Mutating a minibinder against a deaminase domain protein

The surface this binder covers lies mostly near the C-terminus of its target, a CMP/dCMP-type deaminase domain-containing protein, where an exposed strand offers backbone hydrogen bonds among charged and nonpolar side chains. The 69-residue starting design meets it mainly with its first helix, its first strand and the loop between them. All structures and outcomes here come from computation, and no affinity has been measured.

Target sequence: MSERPNWDEYFLGIATAVARRSDCERSQVGAVVVRNRRVRGTGYNGSPVGRPGCATCPRRTSNCEPLSSYDTGPTRCVAVHAEANALLYSDRGDLPGATLYITRAPCDGCLKLIQAAQIERVVWPEGEMNP

Starting binder: DRRRTKEELRSISKYFKKKGLMIVFPFDKNDNIHIEVKGGVSDKLPAVEEFKRTILEKFGDKLKTFVVN

The two are predicted to dock like this:
Amino acid sequence: MSERPNWDEYFLGIATAVARRSDCERSQVGAVVVRNRRVRGTGYNGSPVGRPGCATCPRRTSNCEPLSSYDTGPTRCVAVHAEANALLYSDRGDLPGATLYITRAPCDGCLKLIQAAQIERVVWPEGEMNP
Amino acid sequence: DRRRTKEELRSISKYFKKKGLMIVFPFDKNDNIHIEVKGGVSDKLPAVEEFKRTILEKFGDKLKTFVVN
Repeated sequence: MSERPNWDEYFLGIATAVARRSDCERSQVGAVVVRNRRVRGTGYNGSPVGRPGCATCPRRTSNCEPLSSYDTGPTRCVAVHAEANALLYSDRGDLPGATLYITRAPCDGCLKLIQAAQIERVVWPEGEMNP
Repeated sequence: DRRRTKEELRSISKYFKKKGLMIVFPFDKNDNIHIEVKGGVSDKLPAVEEFKRTILEKFGDKLKTFVVN
């Protein structure tokens, strides 16, 4: 009909599908690395390989306080962020100049990694940046 | 044209990225321009001022917010 997505809408739709693989009960995030209009890698937030899934994570089993830190302390989330996983599982030669699509704004902790990967654009539903 | 405006913003953003700025463009349904400059920008204040002047010159009536974090 009249709903053919532009390229950014298309790849954000793919990132949304990737997010559905996340087993995190609090936040489902998906990310996609794109170069030359082709998907080069994907990632969702999840526990590191070889570790228990989200159902046994410290935040869930500790009944942590709402709004407590996700990245530090005894209630920290042990999951790897979607953007980090998307970069990790892409070929390194595909990263410079690529566009990274994420289902939410990139977290501050991942910004240096995104910059080090030489990503040209980061796009999420509410905005974009040149990292 | 919305596409042309976004393309110009991206081009300007790439130029100022080479000067060390990290620029975020929050989206707006009304074609208003919103800009956030991120990171420790104290040693890059001349570049921030040049960027703001460039945006105001090209898009002044559409620029609704300019934030430095």

Mutations always refer to the binder. Each trial is built on and compared with the template, the best design so far, which at first is the starting design.

Q: Is p.Lys6Arg/p.Ser13Leu expected to keep, gain or lose binding? In the binder's first helix, Lys6 has no lasting target contact and Ser13 hydrogen-bonds to target Asn130.

A: It is likely to lose binding. The complex cannot be modelled with confidence, so neither mutation can be singled out, and the template stays.

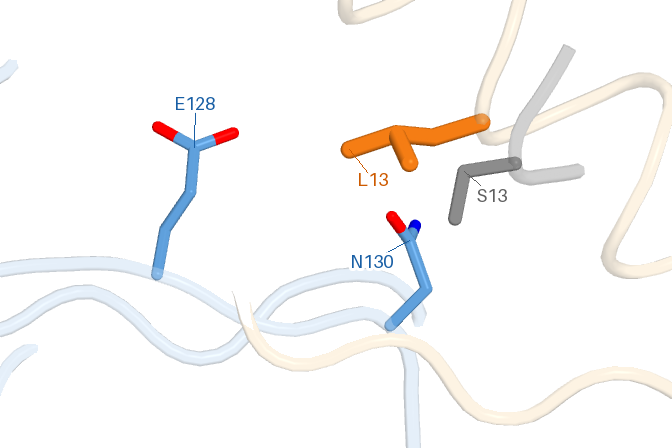
The p.Ser13Leu site with target Glu128 and Asn130, in the close-up colours of gray for the old side chain, orange for the new and blue for the target. Dashes in these pictures mark polar contacts in a single prediction; only those that persist from model to model count as bonds in the text.

Q: Is p.Ser13Pro/p.Phe27Gly likely to strengthen binding? Ser13 bonds to target Asn130. Phe27, in the first strand, lies against target Pro125 through Glu128 and pairs backbones with Glu126.

A: No, it is predicted to weaken it. No reliable placement emerges. Proline tends to disrupt helices and glycine removes the ring's packing surface, so either could be responsible.

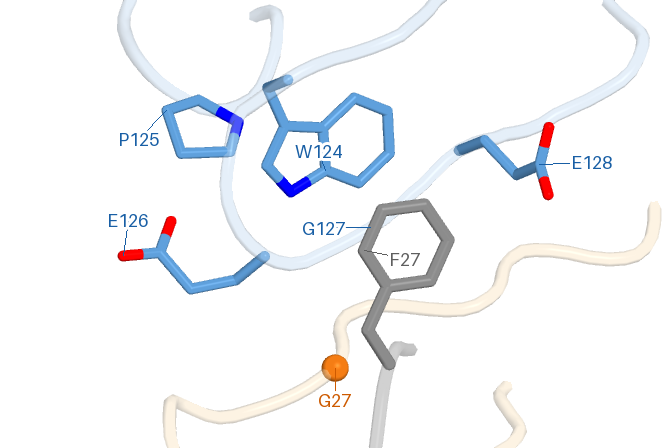
The p.Phe27Gly site with target Trp124 through Glu128.

Q: What is the expected binding outcome of p.Lys6Arg/p.Arg10Ser? Lys6 makes no stable contact. Arg10, a helical turn away, forms salt bridges with target Asp8 and Glu128 but rests against the like-charged target Arg121.

A: Binding is predicted to improve, and this variant becomes the template. Arg6 now packs and forms a salt bridge with target Glu128, while Ser10 only grazes Asn130. The pair may keep a favorable charge pairing while easing repulsion, although Arg6 is also near target Arg121.

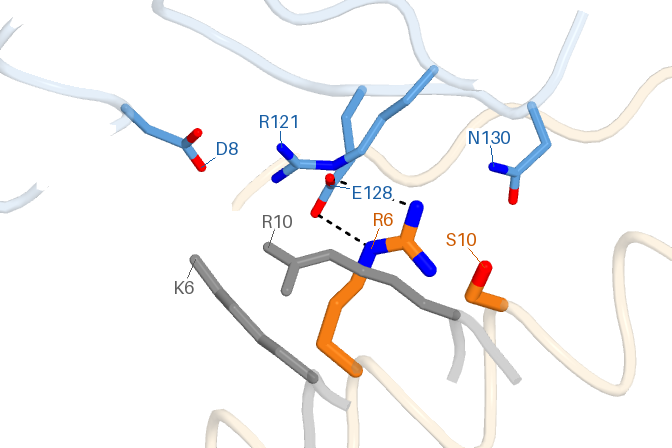
The p.Arg10Ser and p.Lys6Arg sites with target Asp8, Arg121, Glu128 and Asn130.

Q: Does the p.Thr5Ile/p.Ser13Leu variant hold the target more tightly? Thr5, in the first helix, has no regular contact, and Ser13 bonds to target Asn130.

A: Seemingly not; its predicted grip loosens. Ile5 stays uninvolved, while Leu13 packs against target Glu128 and bonds through its backbone to Asn130. Binder Lys17 loses target Pro131, and binder Met22 trades Leu111 for Gln115 and Pro131. These mixed changes give no clear explanation.

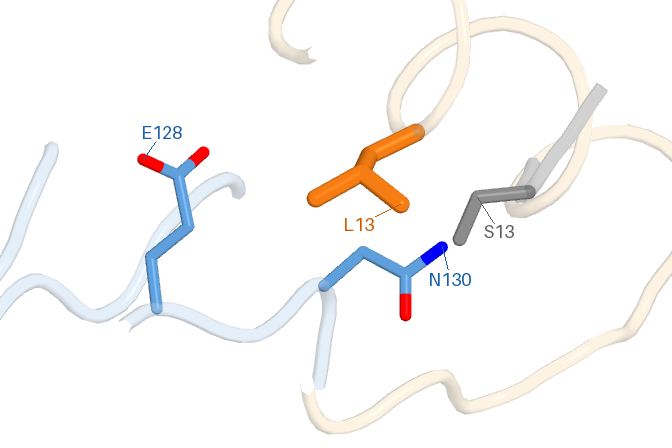
The p.Ser13Leu site with target Glu128 and Asn130.

Q: Would p.Thr54Ile/p.Asp61Leu be expected to keep, gain or lose binding? Both residues sit in the second helix, with no consistent target contact.

A: It is likely to lose a great deal, and its placement is uncertain. Contacts do not explain this, though swapping polar residues for greasy ones might disturb the binder's fold.

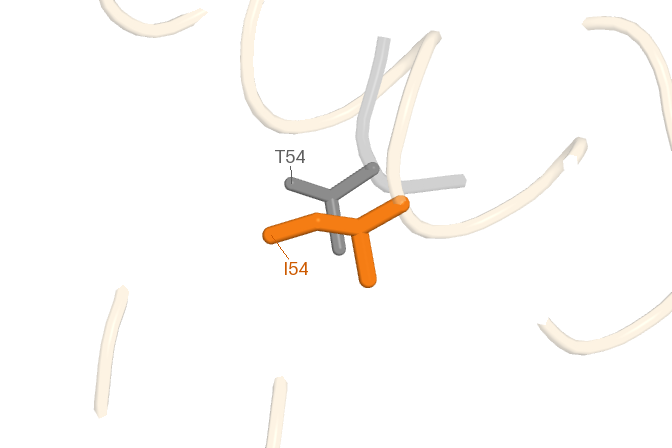
The p.Thr54Ile site, overlaid on the template's pose, with no target residue near enough to draw.

Q: Is p.Asp1Ser/p.Ser13Leu likely to strengthen binding? Asp1, at the binder's tip, has no lasting contact, and Ser13 bonds to target Asn130.

A: No, it is expected to weaken it greatly. The model finds no trustworthy arrangement, leaving the cause open.

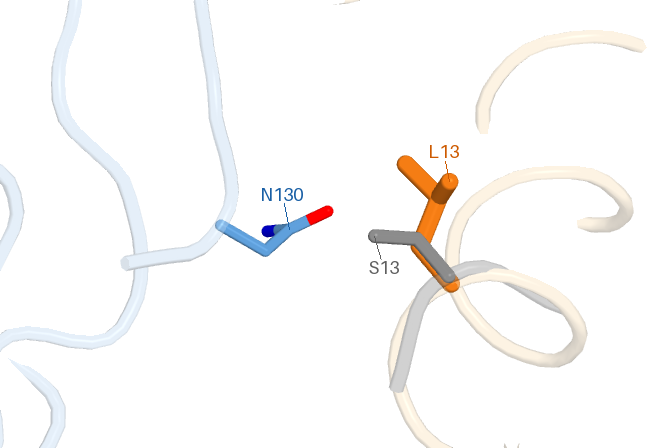
The p.Ser13Leu site with target Asn130, overlaid on the template's pose.

Q: What binding outcome is expected of p.Ser10Arg/p.Thr65Ser? Ser10 brushes target Asn130, while Thr65, in the third strand, has no steady partner.

A: Binding is predicted to diminish. Arg10 regains its salt bridge with target Glu128 but again presses against Arg121. Ser65 remains uninvolved, and binder Ile23 gains backbone pairing with target Asn130. Crowded positive charge is a plausible cost.

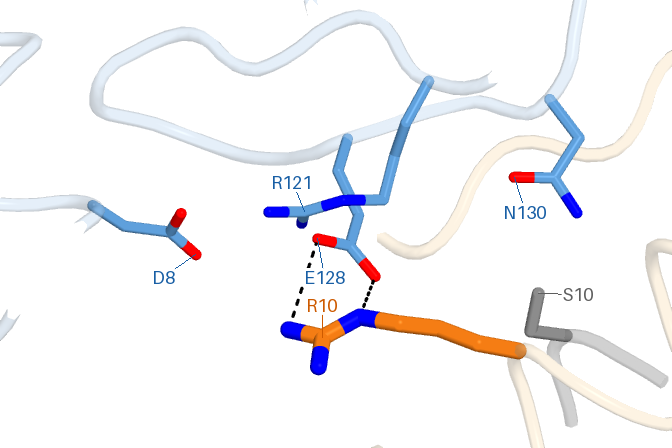
The p.Ser10Arg site with target Asp8, Arg121, Glu128 and Asn130.

Q: Does p.Met22His/p.Phe27Leu tighten the binder's hold? Met22, in the loop, nestles against target Leu111 and Met129. Phe27 covers target Pro125 through Glu128 and pairs backbones with Glu126.

A: Seemingly not; the predicted grip loosens sharply. No dependable complex is modelled. Histidine may be too polar for Met22's greasy neighbors, and leucine may cover less than the ring does.

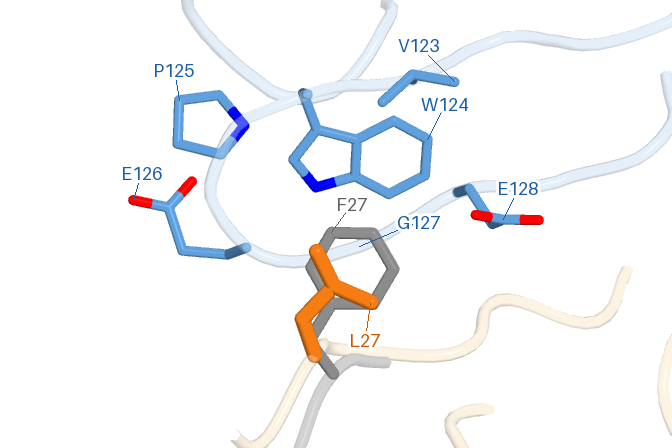
The p.Phe27Leu site with target Val123 through Glu128.

Q: Should we expect p.Asp1Ser/p.Ser10Arg to keep, gain or lose binding? Asp1 has no stable contact, and Ser10 just reaches target Asn130.

A: It is likely to lose binding, and the binder cannot be placed reliably. Repulsion from target Arg121 may contribute, but both variants carrying Ser1 lack a clear placement, so that mutation is also suspect.

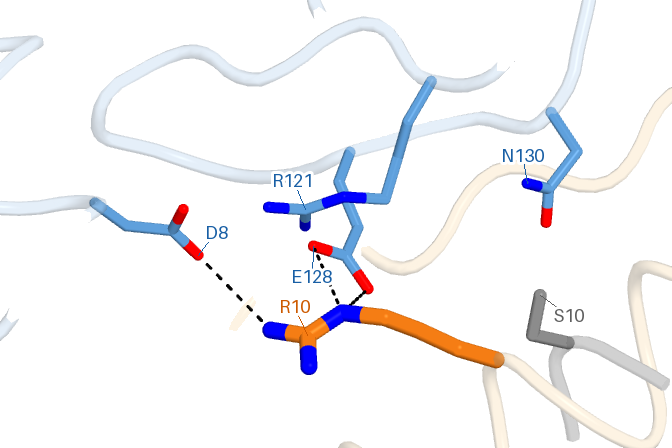
The p.Ser10Arg site with target Asp8, Arg121, Glu128 and Asn130.

Q: Is p.Ser13Leu/p.Pro26Ser likely to strengthen binding? Ser13 bonds to target Asn130, and Pro26, in the first strand, skims target Glu126 and Gly127.

A: Yes, by a wide predicted margin, and this becomes the template. The binder shifts. Leu13 packs against target Glu128, Met129 and Asn130, bonding to Asn130 through its backbone, while Ser26 still makes only light contact. Binder Arg3 gains salt bridges to target Glu3 and Glu9, and binder Arg6 exchanges its Glu128 salt bridge for a hydrogen bond to the Trp124 backbone. Binder Lys14 loses its salt bridge to target Glu120.

Leu13 fares poorly with its earlier partners, so removing proline may let the strand settle into a position that suits it. Ser26 is never tested alone, however.

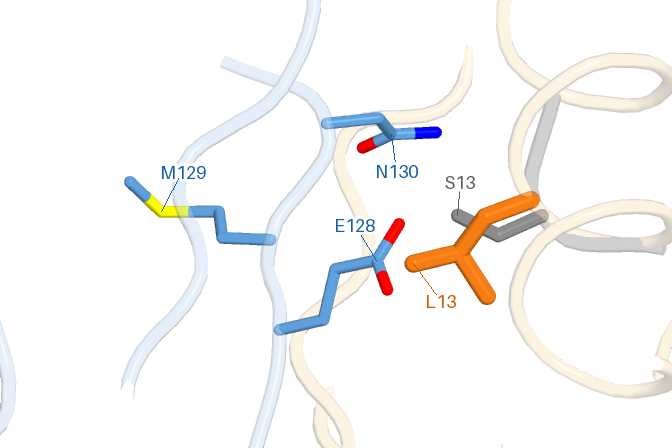
The p.Ser13Leu site with target Glu128, Met129 and Asn130, with the two designs superimposed.

Q: What is the expected binding outcome of p.Arg3Phe/p.Lys14Glu? In the first helix, Arg3 forms salt bridges with target Glu3 and Glu9, and Lys14 lightly touches target Glu120.

A: Predicted binding is much diminished. Phe3 rests on target Glu9 but cannot pair with its charge, and Glu14 puts negative charge beside target Glu120. Both seem ill suited to these acidic spots.

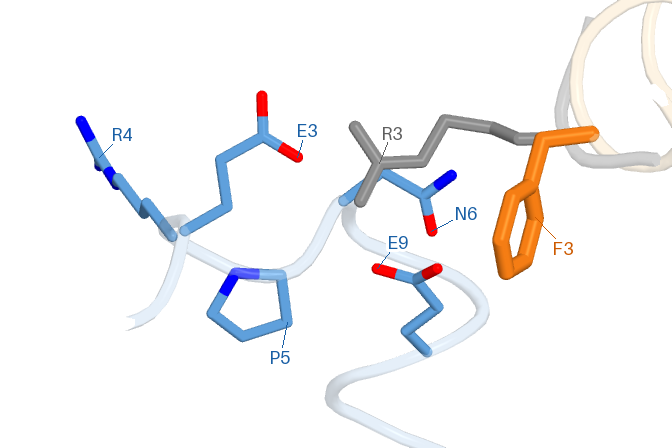
The p.Arg3Phe site with target Glu3, Arg4, Pro5, Asn6 and Glu9.

Q: Does the p.Lys17Val/p.Phe25Leu variant hold on more tightly? Lys17, in the first helix, leans on target Asn130 and bonds to the Pro131 backbone. Phe25, in the first strand, covers target Gly127 and Glu128 and pairs backbones with Glu128.

A: Seemingly not; its modelled grip is far looser. Val17 keeps target Asn130 but loses the Pro131 bond, and Leu25 keeps Glu128 but leaves Gly127. Binder Ser10 and Leu13 also shed contacts, suggesting that shorter side chains unsettle the wider interface.

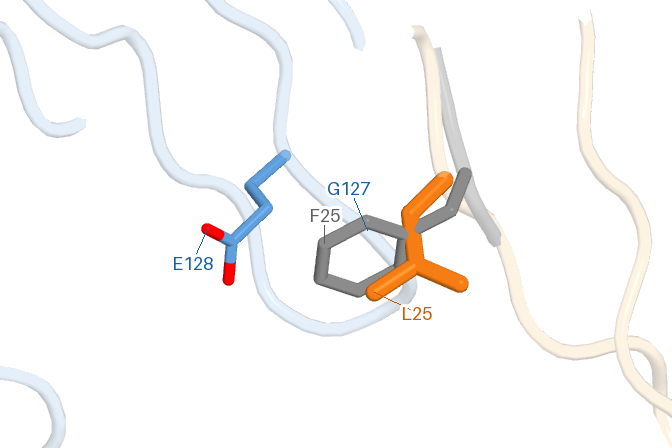
The p.Phe25Leu site with target Gly127 and Glu128.

Q: Is p.Leu21Asp/p.Phe25Arg expected to keep, gain or lose binding? The backbone of loop residue Leu21 bonds to target Asn130, and Phe25 lies over target Gly127 and Glu128.

A: It is likely to lose heavily. Asp21 loses the bond. Arg25 keeps the backbone pairing and adds a salt bridge to target Glu128, but approaches Arg121, while binder Leu13 comes away from target Met129 and Asn130. The new charge pairing apparently cannot offset the losses.

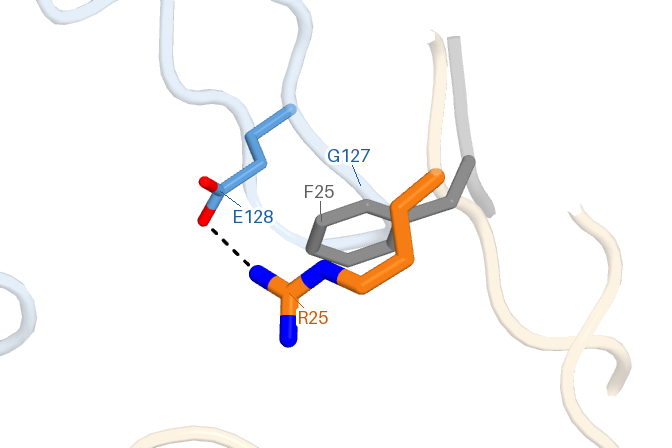
The p.Phe25Arg site with target Gly127 and Glu128.

Q: Is p.Glu7Asp/p.Phe16Gln likely to strengthen binding? In the first helix, Glu7 hydrogen-bonds to target Asn6 and Phe16 grazes target Asn130.

A: No, it is predicted to be about neutral, and the template stays. The shorter Asp7 only brushes target Asn6, and Gln16 still grazes Asn130. Neither the bond nor the ring appears essential.

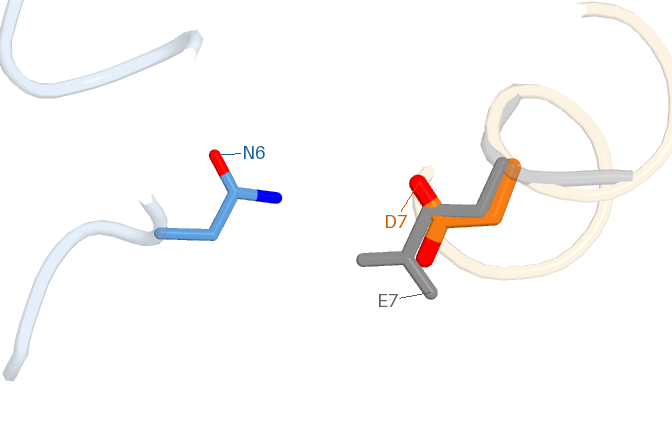
The p.Glu7Asp site with target Asn6.

Q: What binding outcome is expected of p.Met22Ile/p.Ser26His? Met22 packs against target Met129 and Pro131, and Ser26 skims target Glu126 and Gly127.

A: Binding is expected to diminish greatly. Ile22 scarcely reaches target Met129, and although His26 bonds to the Glu126 backbone, the binder moves. Its Arg3 loses the salt bridges, and its Arg6 leaves target Trp124 for Glu128, near Arg121. Shorter reach at 22 or extra bulk at 26 could cause the shift.

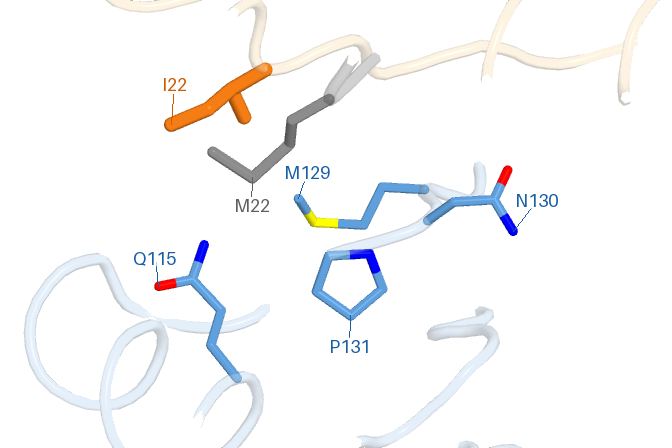
The p.Met22Ile site with target Gln115, Met129, Asn130 and Pro131.

Q: Does p.Arg3Ile/p.Arg6Trp give a tighter hold? Arg3 pairs with target Glu3 and Glu9. Arg6 bonds to the backbone of target Trp124, Pro125 and Gly127 and lies against Gly127.

A: Seemingly not; the predicted grip slackens greatly. Ile3 finds no lasting partner, and Trp6 keeps only the Gly127 packing. Binder Glu7, Leu13 and Phe25 lose contacts too. Hydrophobic bulk seems a poor substitute for arginine's charge and hydrogen-bond donors.

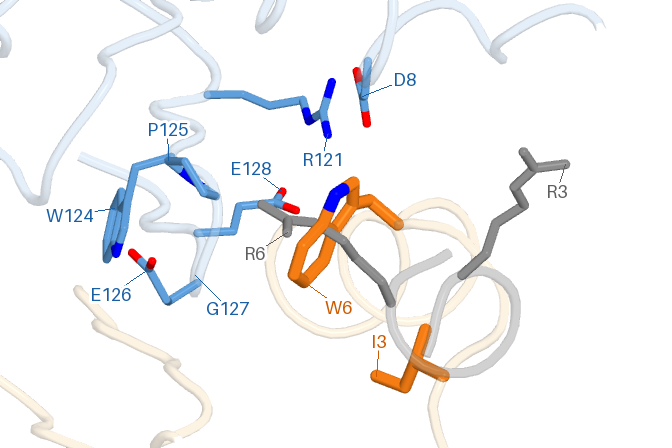
The p.Arg6Trp and p.Arg3Ile sites with target Asp8, Arg121 and Trp124 through Glu128.

Q: Would p.Arg2Ala/p.Arg6Val be expected to keep, gain or lose binding? Arg2, in the first helix, brushes target Pro125, while Arg6 bonds to the target backbone there and at Trp124 and Gly127.

A: It is likely to lose a great deal, with no convincing placement. Valine's side chain cannot donate hydrogen bonds, making position 6 the likelier cause, though Ala2 may contribute.

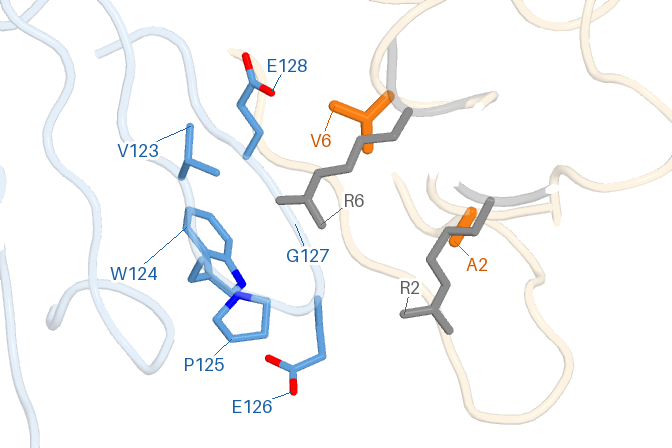
The p.Arg6Val and p.Arg2Ala sites with target Val123 through Glu128, overlaid on the template's pose.

Q: Is p.Ser10Arg/p.Phe27Tyr likely to strengthen binding? In this template, Ser10 hydrogen-bonds to target Arg121 and Glu128, and Phe27 pairs backbones with target Glu126.

A: No, it is predicted to weaken it severely. Tyr27 keeps the pairing. Arg10 forms a salt bridge with target Asp8 but crowds Arg121, and binder Glu7, Leu13 and Phe25 lose contacts. Every return to Arg10 fares worse, suggesting a poor fit, though each comes with another mutation.

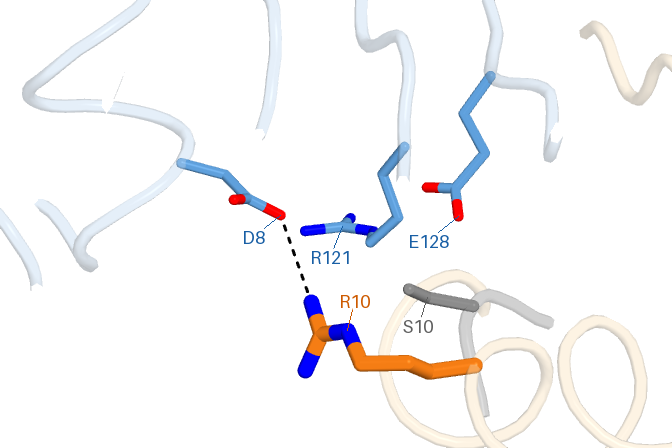
The p.Ser10Arg site with target Asp8, Arg121 and Glu128.

Q: What is the expected binding outcome of p.Ile23Leu/p.Phe25Ala? In the first strand, Ile23 pairs backbones with target Asn130, and Phe25 pairs with target Glu128 while covering it and Gly127.

A: Modelled binding is diminished. Both backbone pairings survive, but Ala25 offers no packing, and the binder's Leu13, Leu21 and position 23 all lose some contact with target Asn130. Strand pairing seems to need side-chain support.

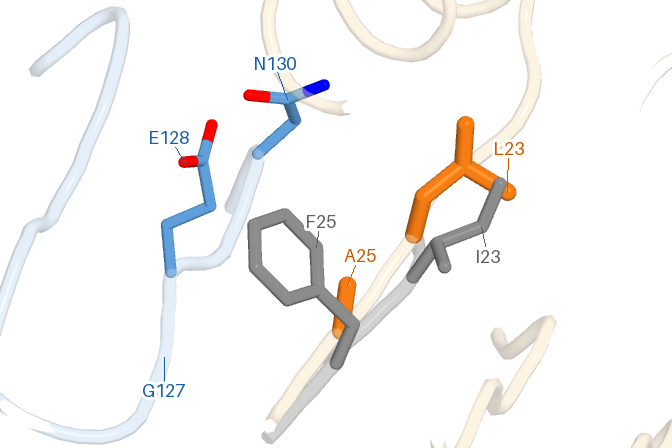
The p.Phe25Ala and p.Ile23Leu sites with target Gly127, Glu128 and Asn130.

The best design overall carries p.Lys6Arg/p.Arg10Ser/p.Ser13Leu/p.Pro26Ser. It is predicted to bind far better than the starting design, with a confidently modelled interface.

Final binder: DRRRTREELSSILKYFKKKGLMIVFSFDKNDNIHIEVKGGVSDKLPAVEEFKRTILEKFGDKLKTFVVN

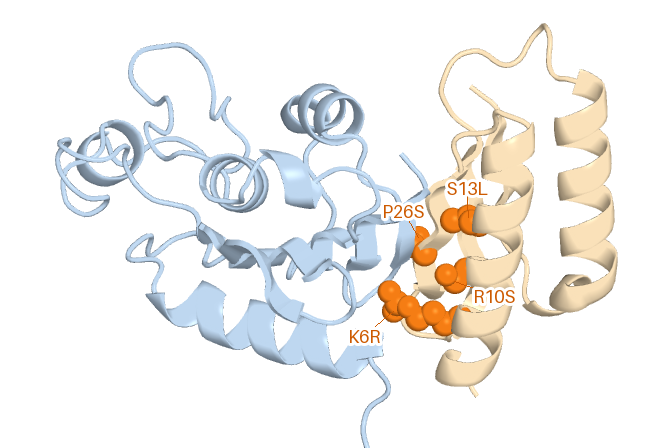
The whole final complex, with the target pale blue, the binder pale orange and side chains that differ from the start as orange spheres.

The predictions favor a binder strand whose positions 23, 25 and 27 pair backbones with target Asn130, Glu128 and Glu126. Around it they favor nonpolar packing: flexible Met22 against target Met129 and Pro131, Val24 against target Trp124 and Met129, and a phenylalanine ring at 25 over target Gly127 and Glu128. Helix residue Leu13 adds to this packing when accompanied by small Ser26.

Along the helix, they favor long, positive side chains where the target offers acids or backbone oxygens: Arg3 for target Glu3 and Glu9, Arg6 for the target backbone around Pro125, and Lys17 for target Pro131. Position 10 seems best small and polar, bonding to both target Arg121 and Glu128.

The predictions disfavor arginine at 10, acid at 14, hydrophobic replacements at 3 and 6, and giving up Met22 or Phe25. Because mutations come in pairs throughout, these preferences for individual positions remain inferences.